# Reading an antibody interface with the phosphocarrier protein NPr

The surface in question, on the bacterial phosphocarrier protein NPr, is formed by two neighbouring helices and their adjoining loops. It combines a patch of hydrophobic side chains with several acidic ones. An antibody Fv covers it with a heavy chain (HC) and a light chain (LC). All structures and binding changes here are computed, and none has been checked by experiment.

Target sequence: MSESVTRHFEIVNEKGLHARASAKFVEVVEAFDASAEVSRDGMSTGGDSIMGLLMLAAGKGSSIEVETSGPDAVALADALEKLVADRFGEDM

Starting design: VH: DVQLQESGPSLVKPSQTLSLTCSVTGDNSTGDRYSWIRKFPGNRLEYMGYVRDDGRQSYNPSLKSRISITRDTSKNQYYLDLNSVTTEDTATYYCANGYKGYWGQGTLVTVSA VL: DIVLTQSPATLSVTPGNSVSLSCRASQSTFLLVHWYQQKSHESPRLLIKYASTRLSGIPSRFRGRGRGTRFRLSINSVETEDFGMYFCQQLIFPPMTFGGGTKLEIK

Predicted starting complex, target first:
Amino acid sequence: MSESVTRHFEIVNEKGLHARASAKFVEVVEAFDASAEVSRDGMSTGGDSIMGLLMLAAGKGSSIEVETSGPDAVALADALEKLVADRFGEDM
Amino acid sequence: DVQLQESGPSLVKPSQTLSLTCSVTGDNSTGDRYSWIRKFPGNRLEYMGYVRDDGRQSYNPSLKSRISITRDTSKNQYYLDLNSVTTEDTATYYCANGYKGYWGQGTLVTVSA
Amino acid sequence: DIVLTQSPATLSVTPGNSVSLSCRASQSTFLLVHWYQQKSHESPRLLIKYASTRLSGIPSRFRGRGRGTRFRLSINSVETEDFGMYFCQQLIFPPMTFGGGTKLEIK
């Protein structure tokens, strides 16, 4: 039985969910025994797709909805929240 | 409970291909990643690579020209082929489910002329 | 490749005392480090995943912490069953490299 968690993250880094940020997002997702589905403005993509994340065009100040599922769904959601809040490791 | 068991030859001659099978029994989650790891004399662990149930693979660059990891999901088996072995490939070989932390018992493979 | 440096290489302790094992990464691993225990003639056993999450059945005397490049595994009140090798593994960037290990032995 899979567990599912839905959370909303505000994008706070200057460049938003651009190529480097999307790559880090995917790296984090792939490290967990879980999966993520990411949505914005009616569009959705897998959290393991850099191209999909880029197409969401999530800039600073926008919100993304992330649904995690699987054995480590909660741990992945917590990690992604920290990653986004930490501006994907960017200075700004 | 998930159980993993390695099988294959314990002695391989230099320049030959080392072939091992990992048999997995018990419940499995979809999307699992199955890895091969080896432990050299002196207790150094080397991550060799993985294959996922969806077919995605990743190999250690130091082995990239010689390694192949494949799967047969209908048999729940995962395979390691390491070509052109030398005595430096002597190690205990483990298969593992990397997400859940289940490892096989390991199989010692000696490469000797 | 991300290099994980574990220290000390050997740690001698009297049962009942507490210890802390170090794992340092050559570049950030975020929080994606696992800790394994391996006793003689046994397979590695996963103790801690994602830096601090203890697996079910692992005694509470084992605690992991860390983020980025510095990680620690603490064992409060070491028991005789705890002696053996301890490895850290990073999970952010293939190959998912291991540290060189710390041998925990009886003093």

Numbering runs sequentially along each chain, without an antibody scheme. Binder residues carry HC or LC, and unlabelled residues belong to the target. Each variant is compared with the working design, the best so far.

## The HC loops and the helix end

Applied to the starting design, HC Tyr99Arg with LC Leu91Ile is predicted to be neutral for binding. HC Tyr99, in CDR-H3, hydrogen-bonds to the Glu30 backbone and lies against Phe32 and Asp33. Arginine bonds to the Phe32 backbone instead and still rests on Asp33, while the isoleucine in CDR-L3 sits more snugly on Ala31. These exchanges seem to balance, and neither is kept.

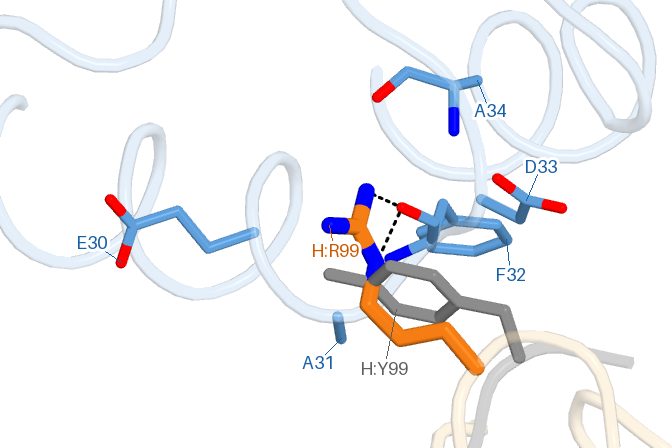
HC Tyr99Arg beside target residues Glu30 to Ala34, with the old side chain gray, the new one orange and the target's residues blue. Here and below, any dashes link polar atoms that lie close in one sampled model; the description keeps to bonds found in a majority of the models.

HC Arg56Tyr with HC Lys100Tyr is expected to be a poorer binder than the working design. HC Arg56 in CDR-H2 forms a salt bridge with Glu30, and HC Lys100 in CDR-H3 forms one with Asp33. The variant cannot be placed reliably, but neutral tyrosines would forfeit both charge pairs.

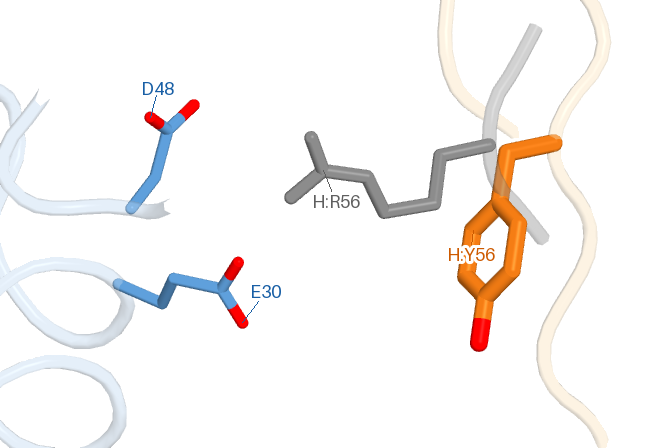
HC Arg56Tyr with target residues Glu30 and Asp48.

## CDR-L2 and the patch around Phe32

The LC Tyr50Lys variant is predicted to bind far less avidly than the working design. This CDR-L2 tyrosine nestles against Phe32, Asp72 and Ala75, and hydrogen-bonds to Asp72 and the Asp33 backbone. No dependable pose emerges for lysine. Its charge suits the nearby aspartates, but presumably cannot make up for the flat ring.

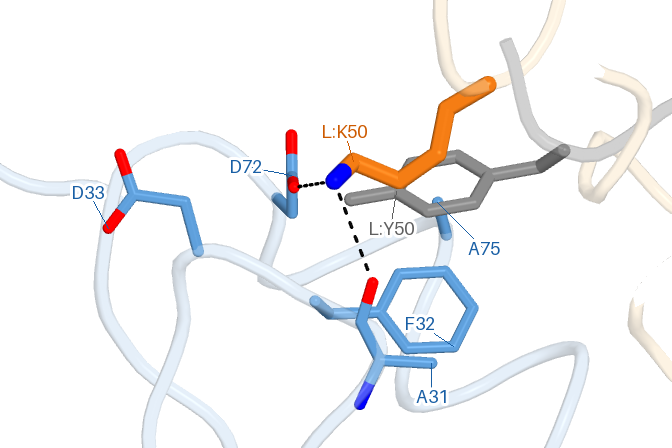
LC Tyr50Lys with target residues Phe32, Asp33, Asp72 and Ala75.

When LC Tyr50Asp and LC Phe93Tyr are applied, contact with the target is expected to weaken sharply. The binding geometry is again uncertain. Aspartate would remove the ring and bring negative charge near Asp33 and Asp72. The effect of adding a hydroxyl to LC Phe93, which leans on Glu27 from CDR-L3, cannot be separated out.

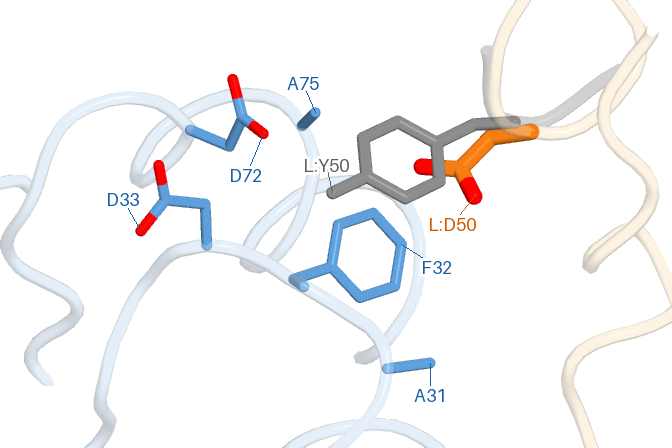
LC Tyr50Asp, overlaid on the earlier pose, with target residues Phe32, Asp33, Asp72 and Ala75.

## CDR-H3 and the acidic loops

By the model's reckoning, HC Tyr99Trp with HC Lys100Tyr is a weaker binder than the working design. Tryptophan is bulkier than tyrosine and lacks its hydroxyl, and the second mutation removes the charge facing Asp33. With no trustworthy pose, either could be responsible.

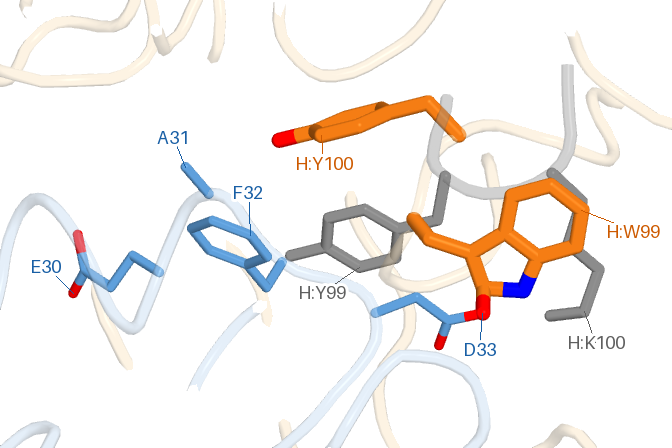
HC Tyr99Trp and HC Lys100Tyr with target residues Glu30 to Asp33.

Taken on its own, HC Gly101Tyr appears binding-neutral in the prediction. The glycine makes no lasting contact, whereas tyrosine hydrogen-bonds to Asp72. HC Arg33 and HC Tyr99 also gain bonds to the target backbone. The contacts do not explain why this brings no benefit, and glycine stays.

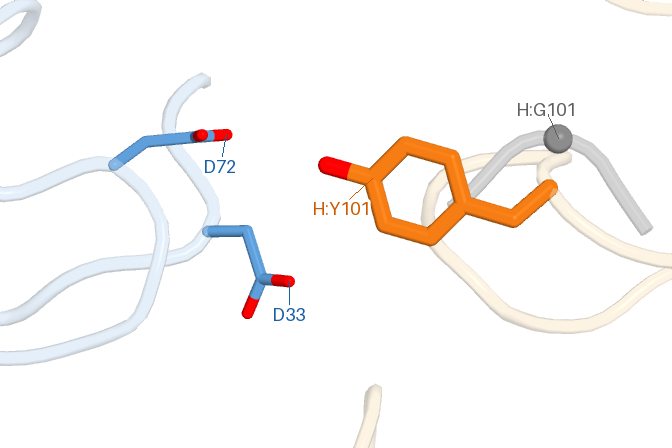
HC Gly101Tyr with target residues Asp33 and Asp72.

HC Ser29Leu with HC Tyr99Asn is predicted to be detrimental to binding, and the variant's placement is unresolved. HC Ser29 in CDR-H1 has no stable contact to lose. Suspicion therefore falls on exchanging the packed ring for a short amide, though the pair cannot establish that.

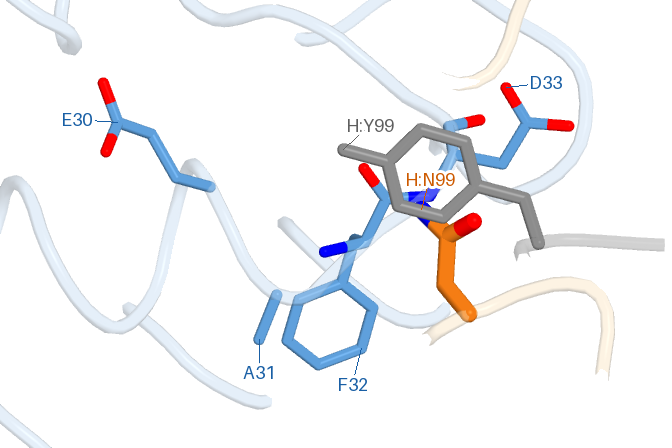
HC Tyr99Asn with target residues Glu30 to Asp33.

## CDR-L3, CDR-H1 and their neighbours

LC Phe93Lys is expected to make a better binder than the working design. The phenylalanine rests on Glu27, while the lysine holds no persistent contact in this structure. A positive charge near an acidic surface may help even without a fixed salt bridge. This variant becomes the working design.

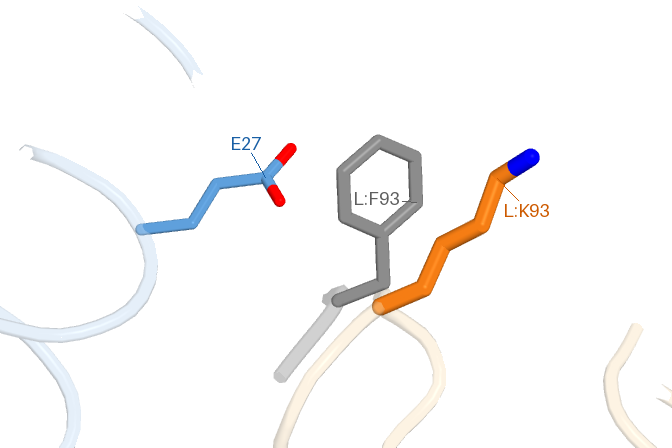
LC Phe93Lys with target residue Glu27.

The variant combining HC Asp32Lys and LC Ile92Leu is predicted to bind more avidly than the working design. HC Asp32 in CDR-H1 has no firm partner and, in the starting design, lies near the like-charged Asp33. Lysine hydrogen-bonds to the backbone of Phe32 and Ala34, just past the helix end, where exposed carbonyls generally welcome a positive group. Leucine packs on Glu27 as isoleucine does, and LC Lys93 now forms a salt bridge there.

The HC Lys100 salt bridge and the LC Tyr50 hydrogen bonds to Asp33 and Asp72 drop out. The charge reversal is a plausible source of the net gain, but it is not isolated. Both mutations are carried forward.

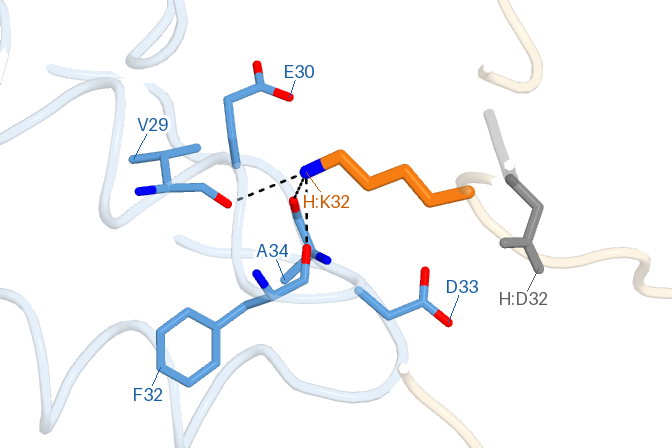
HC Asp32Lys with target residues Val29, Glu30, Phe32, Asp33 and Ala34.

When HC Lys32Ser and HC Tyr99Val are applied, the predicted hold on the target weakens. Serine loses the lysine's backbone bonds and only grazes Asp33 and Pro71. Valine gives up the Glu30 bond and sits against Asp33, Pro71 and Asp72. The binder shifts, taking LC Leu32 off Val28 and Ala31, so shortening both side chains may unseat it.

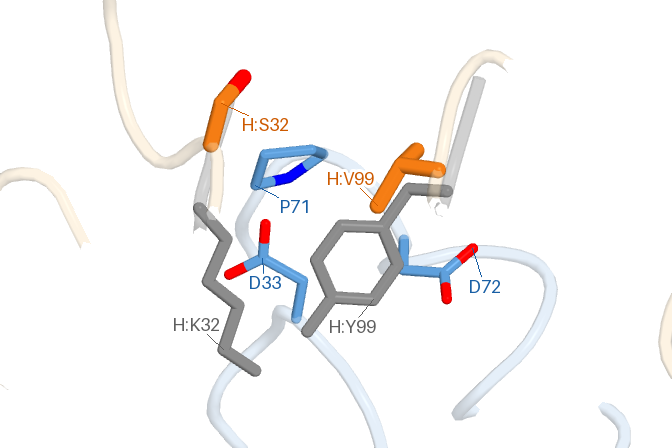
HC Tyr99Val and HC Lys32Ser with target residues Asp33, Pro71 and Asp72, the old binder overlaid on the new pose.

In the model, HC Arg33Gly with LC Leu91Val binds about as well as the working design. Glycine loses the bond from CDR-H1 to the Glu30 backbone, and valine, like leucine, only brushes Ala31. The HC Lys100 salt bridge and the LC Tyr50 bonds return, perhaps compensating. Neither mutation is adopted.

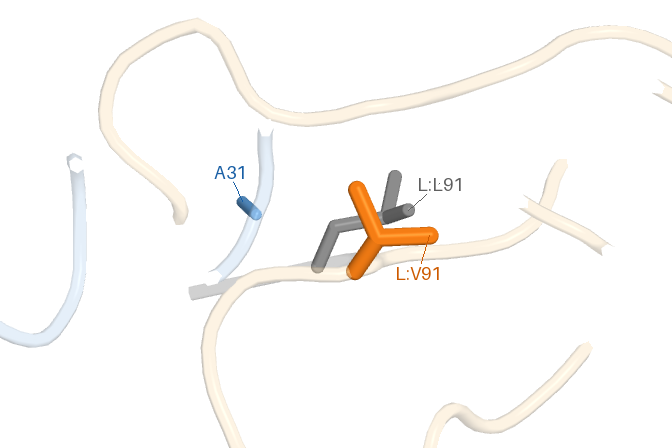
LC Leu91Val with target residue Ala31.

Taken together, HC Tyr99His and LC Leu92His appear to disfavor binding strongly in the prediction. The HC histidine bonds to Asp33 and packs on Asp33 and Pro71, abandoning the tyrosine's contacts with Glu30, Ala31 and Phe32. The LC histidine scarcely reaches Glu27, where leucine packs. The new hydrogen bonds seem a poor trade for that fit.

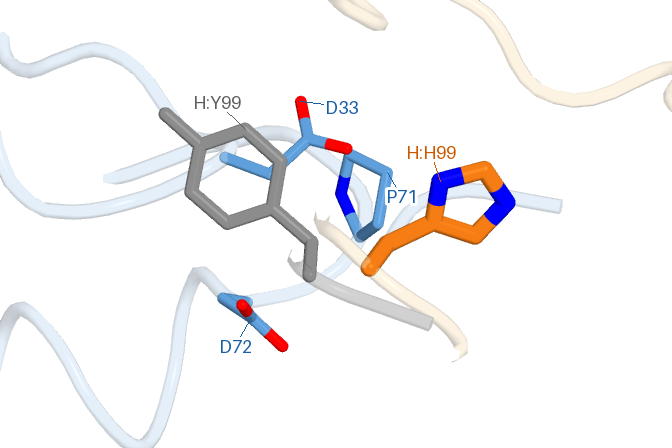
HC Tyr99His with target residues Asp33, Pro71 and Asp72, the old binder overlaid on the new pose.

## Across the two helices

Applied to the working design, HC Gly31Gln with LC Leu31Gln is predicted to harm binding. The CDR-H1 glycine skims Asp33, and its replacement finds no regular partner. In CDR-L1, glutamine packs on Ala79 where leucine grazes Lys82, and neighbouring LC Phe30 loses its packing on Lys82. That disturbance may matter, but polar contacts are gained elsewhere, so the cause is unclear.

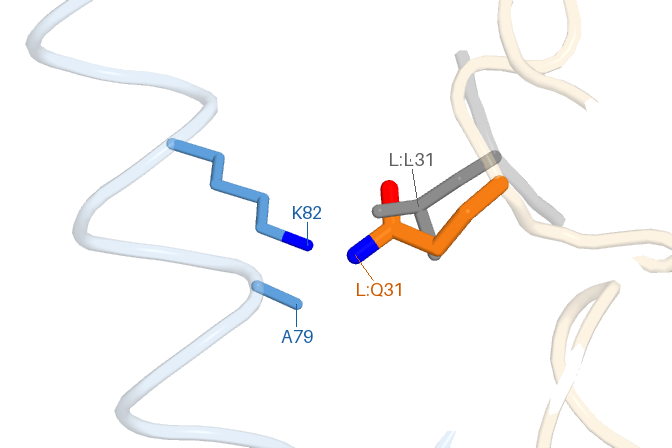
LC Leu31Gln with target residues Ala79 and Lys82.

HC Tyr99Asn alone is expected to give a poorer binder than the working design. Asparagine bonds to the Phe32 backbone in place of Glu30's, but loses the ring's packing across Ala31, Phe32 and Asp33. Although HC Arg56 and HC Lys100 regain their original salt bridges, a hydrogen bond without packing seems insufficient here.

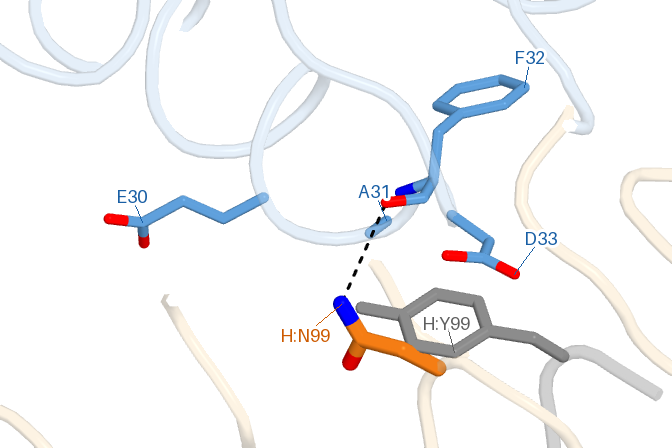
HC Tyr99Asn with target residues Glu30 to Asp33.

The LC Tyr50Met and LC Leu91Val variant is predicted to bind much less avidly than the working design. Methionine packs on Val28, Ala31 and Phe32 but cannot replace the tyrosine's bond, now to the Ala31 backbone. Valine drifts toward Glu27 as the pose shifts, and CDR-L1 loses packing on Val28 and Ala31 despite new HC salt bridges. Since LC Val91 was tolerated in another pairing, the missing tyrosine is the likelier cause.

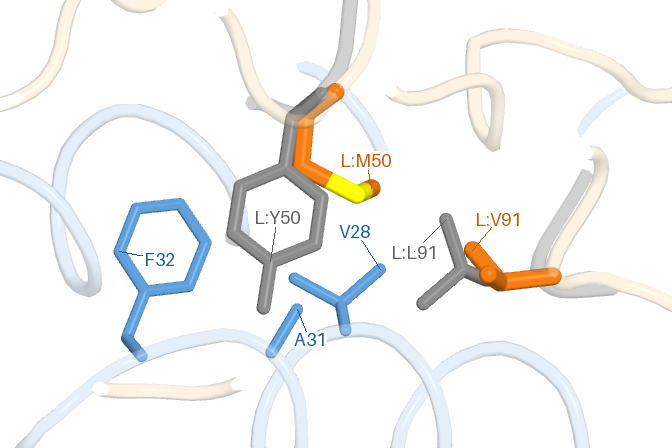
LC Tyr50Met and LC Leu91Val with target residues Val28, Ala31 and Phe32, the old binder overlaid on the new pose.

## The backbone from Val29 to Ala34

With HC Tyr99Val alone, binding is expected to weaken. Valine still packs on Phe32 and Asp33, but misses Ala31 and cannot bond to the Glu30 backbone. HC Arg56 also loses a salt bridge to Asp48, while HC Lys100 regains Asp33. This complements the asparagine result: packing without the hydrogen bond also seems insufficient.

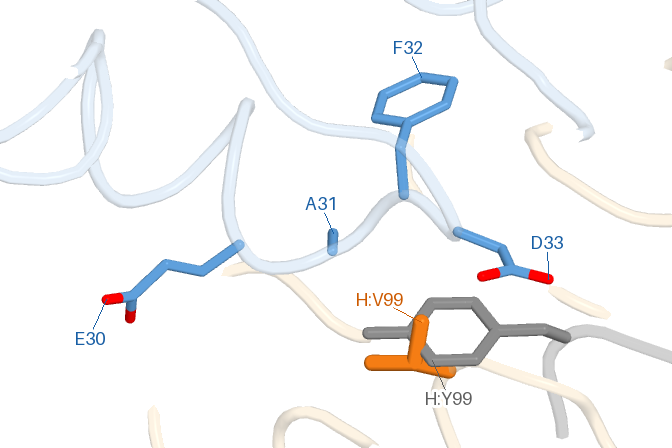
HC Tyr99Val with target residues Glu30 to Asp33.

By the model's reckoning, HC Arg52Ile with HC Tyr99Ile is a far weaker binder than the working design. HC Ile99, like valine, retains only the packing on Phe32 and Asp33. In CDR-H2, HC Ile52 gives up a salt bridge with Glu30, although HC Arg56 moves over from Asp48 to pair with it. The drop exceeds valine's, suggesting that HC Arg52 contributes.

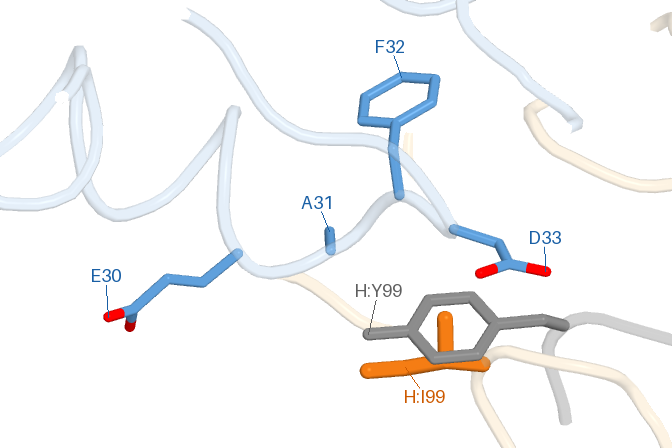
HC Tyr99Ile with target residues Glu30 to Asp33.

Taken together, HC Gly31Lys and HC Lys32Ala appear to favor binding in the prediction. The lysine in effect moves one place along CDR-H1. Where glycine only skims Asp33, it bonds to the backbone of Val29, Phe32 and Ala34, while the alanine makes no lasting contact. HC Arg56 trades Asp48 for Glu30, HC Lys100 pairs with Asp33, and LC Leu31 packs on Ala79. The new position probably caps the helix end more fully, and both mutations are kept.

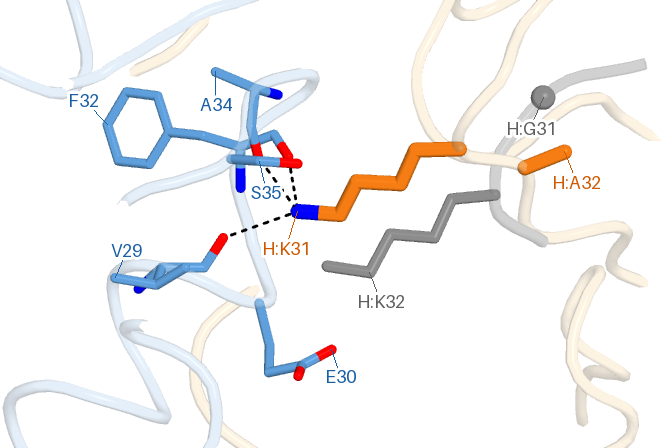
HC Gly31Lys and HC Lys32Ala with target residues Val29, Glu30, Phe32, Ala34 and Ser35, the old binder overlaid on the new pose.

## The interface as a whole

That variant is the best overall, with a confidently modelled interface and far better predicted binding than the start. Its net mutations are HC Gly31Lys, HC Asp32Ala, LC Ile92Leu and LC Phe93Lys.

Final design: VH: DVQLQESGPSLVKPSQTLSLTCSVTGDNSTKARYSWIRKFPGNRLEYMGYVRDDGRQSYNPSLKSRISITRDTSKNQYYLDLNSVTTEDTATYYCANGYKGYWGQGTLVTVSA VL: DIVLTQSPATLSVTPGNSVSLSCRASQSTFLLVHWYQQKSHESPRLLIKYASTRLSGIPSRFRGRGRGTRFRLSINSVETEDFGMYFCQQLLKPPMTFGGGTKLEIK

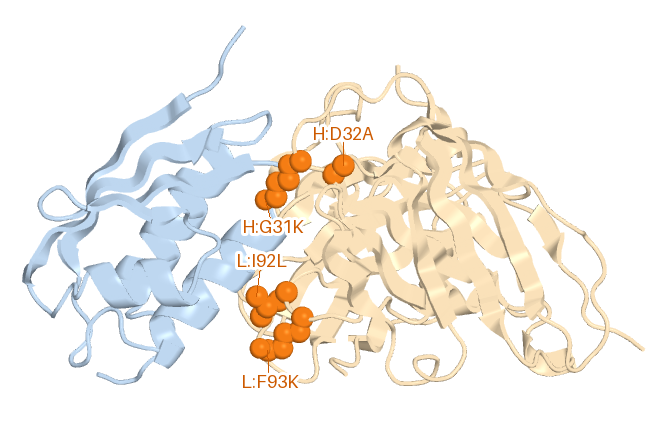
The final complex, with the target pale blue, the binder pale orange and side chains that differ from the start as orange spheres.

The predictions favor a packed centre around Phe32, held by LC Tyr50 and HC Tyr99, whose side chains combine a broad ring with a hydrogen-bonding tip. Only arginine, in a paired variant, stands in for HC Tyr99 without predicted loss. Beside them, hydrophobic LC Phe30, LC Leu31 and LC Leu32 cover the helical patch that includes Val28, Ala31, Ala79 and Leu83.

Around this centre, the predictions favor positive charge. HC Lys31 meets the backbone at the helix end, HC Arg52 and HC Arg56 meet Glu30, HC Lys100 meets Asp33, and LC Lys93 meets Glu27. In the framework, LC Lys49 and LC Arg67 pair with Asp72 and Asp86. The predictions argue against acidic residues facing the target's aspartates, neutral replacements for these salt-bridging residues, short or purely aliphatic side chains at HC position 99, and giving up the tyrosine at LC position 50.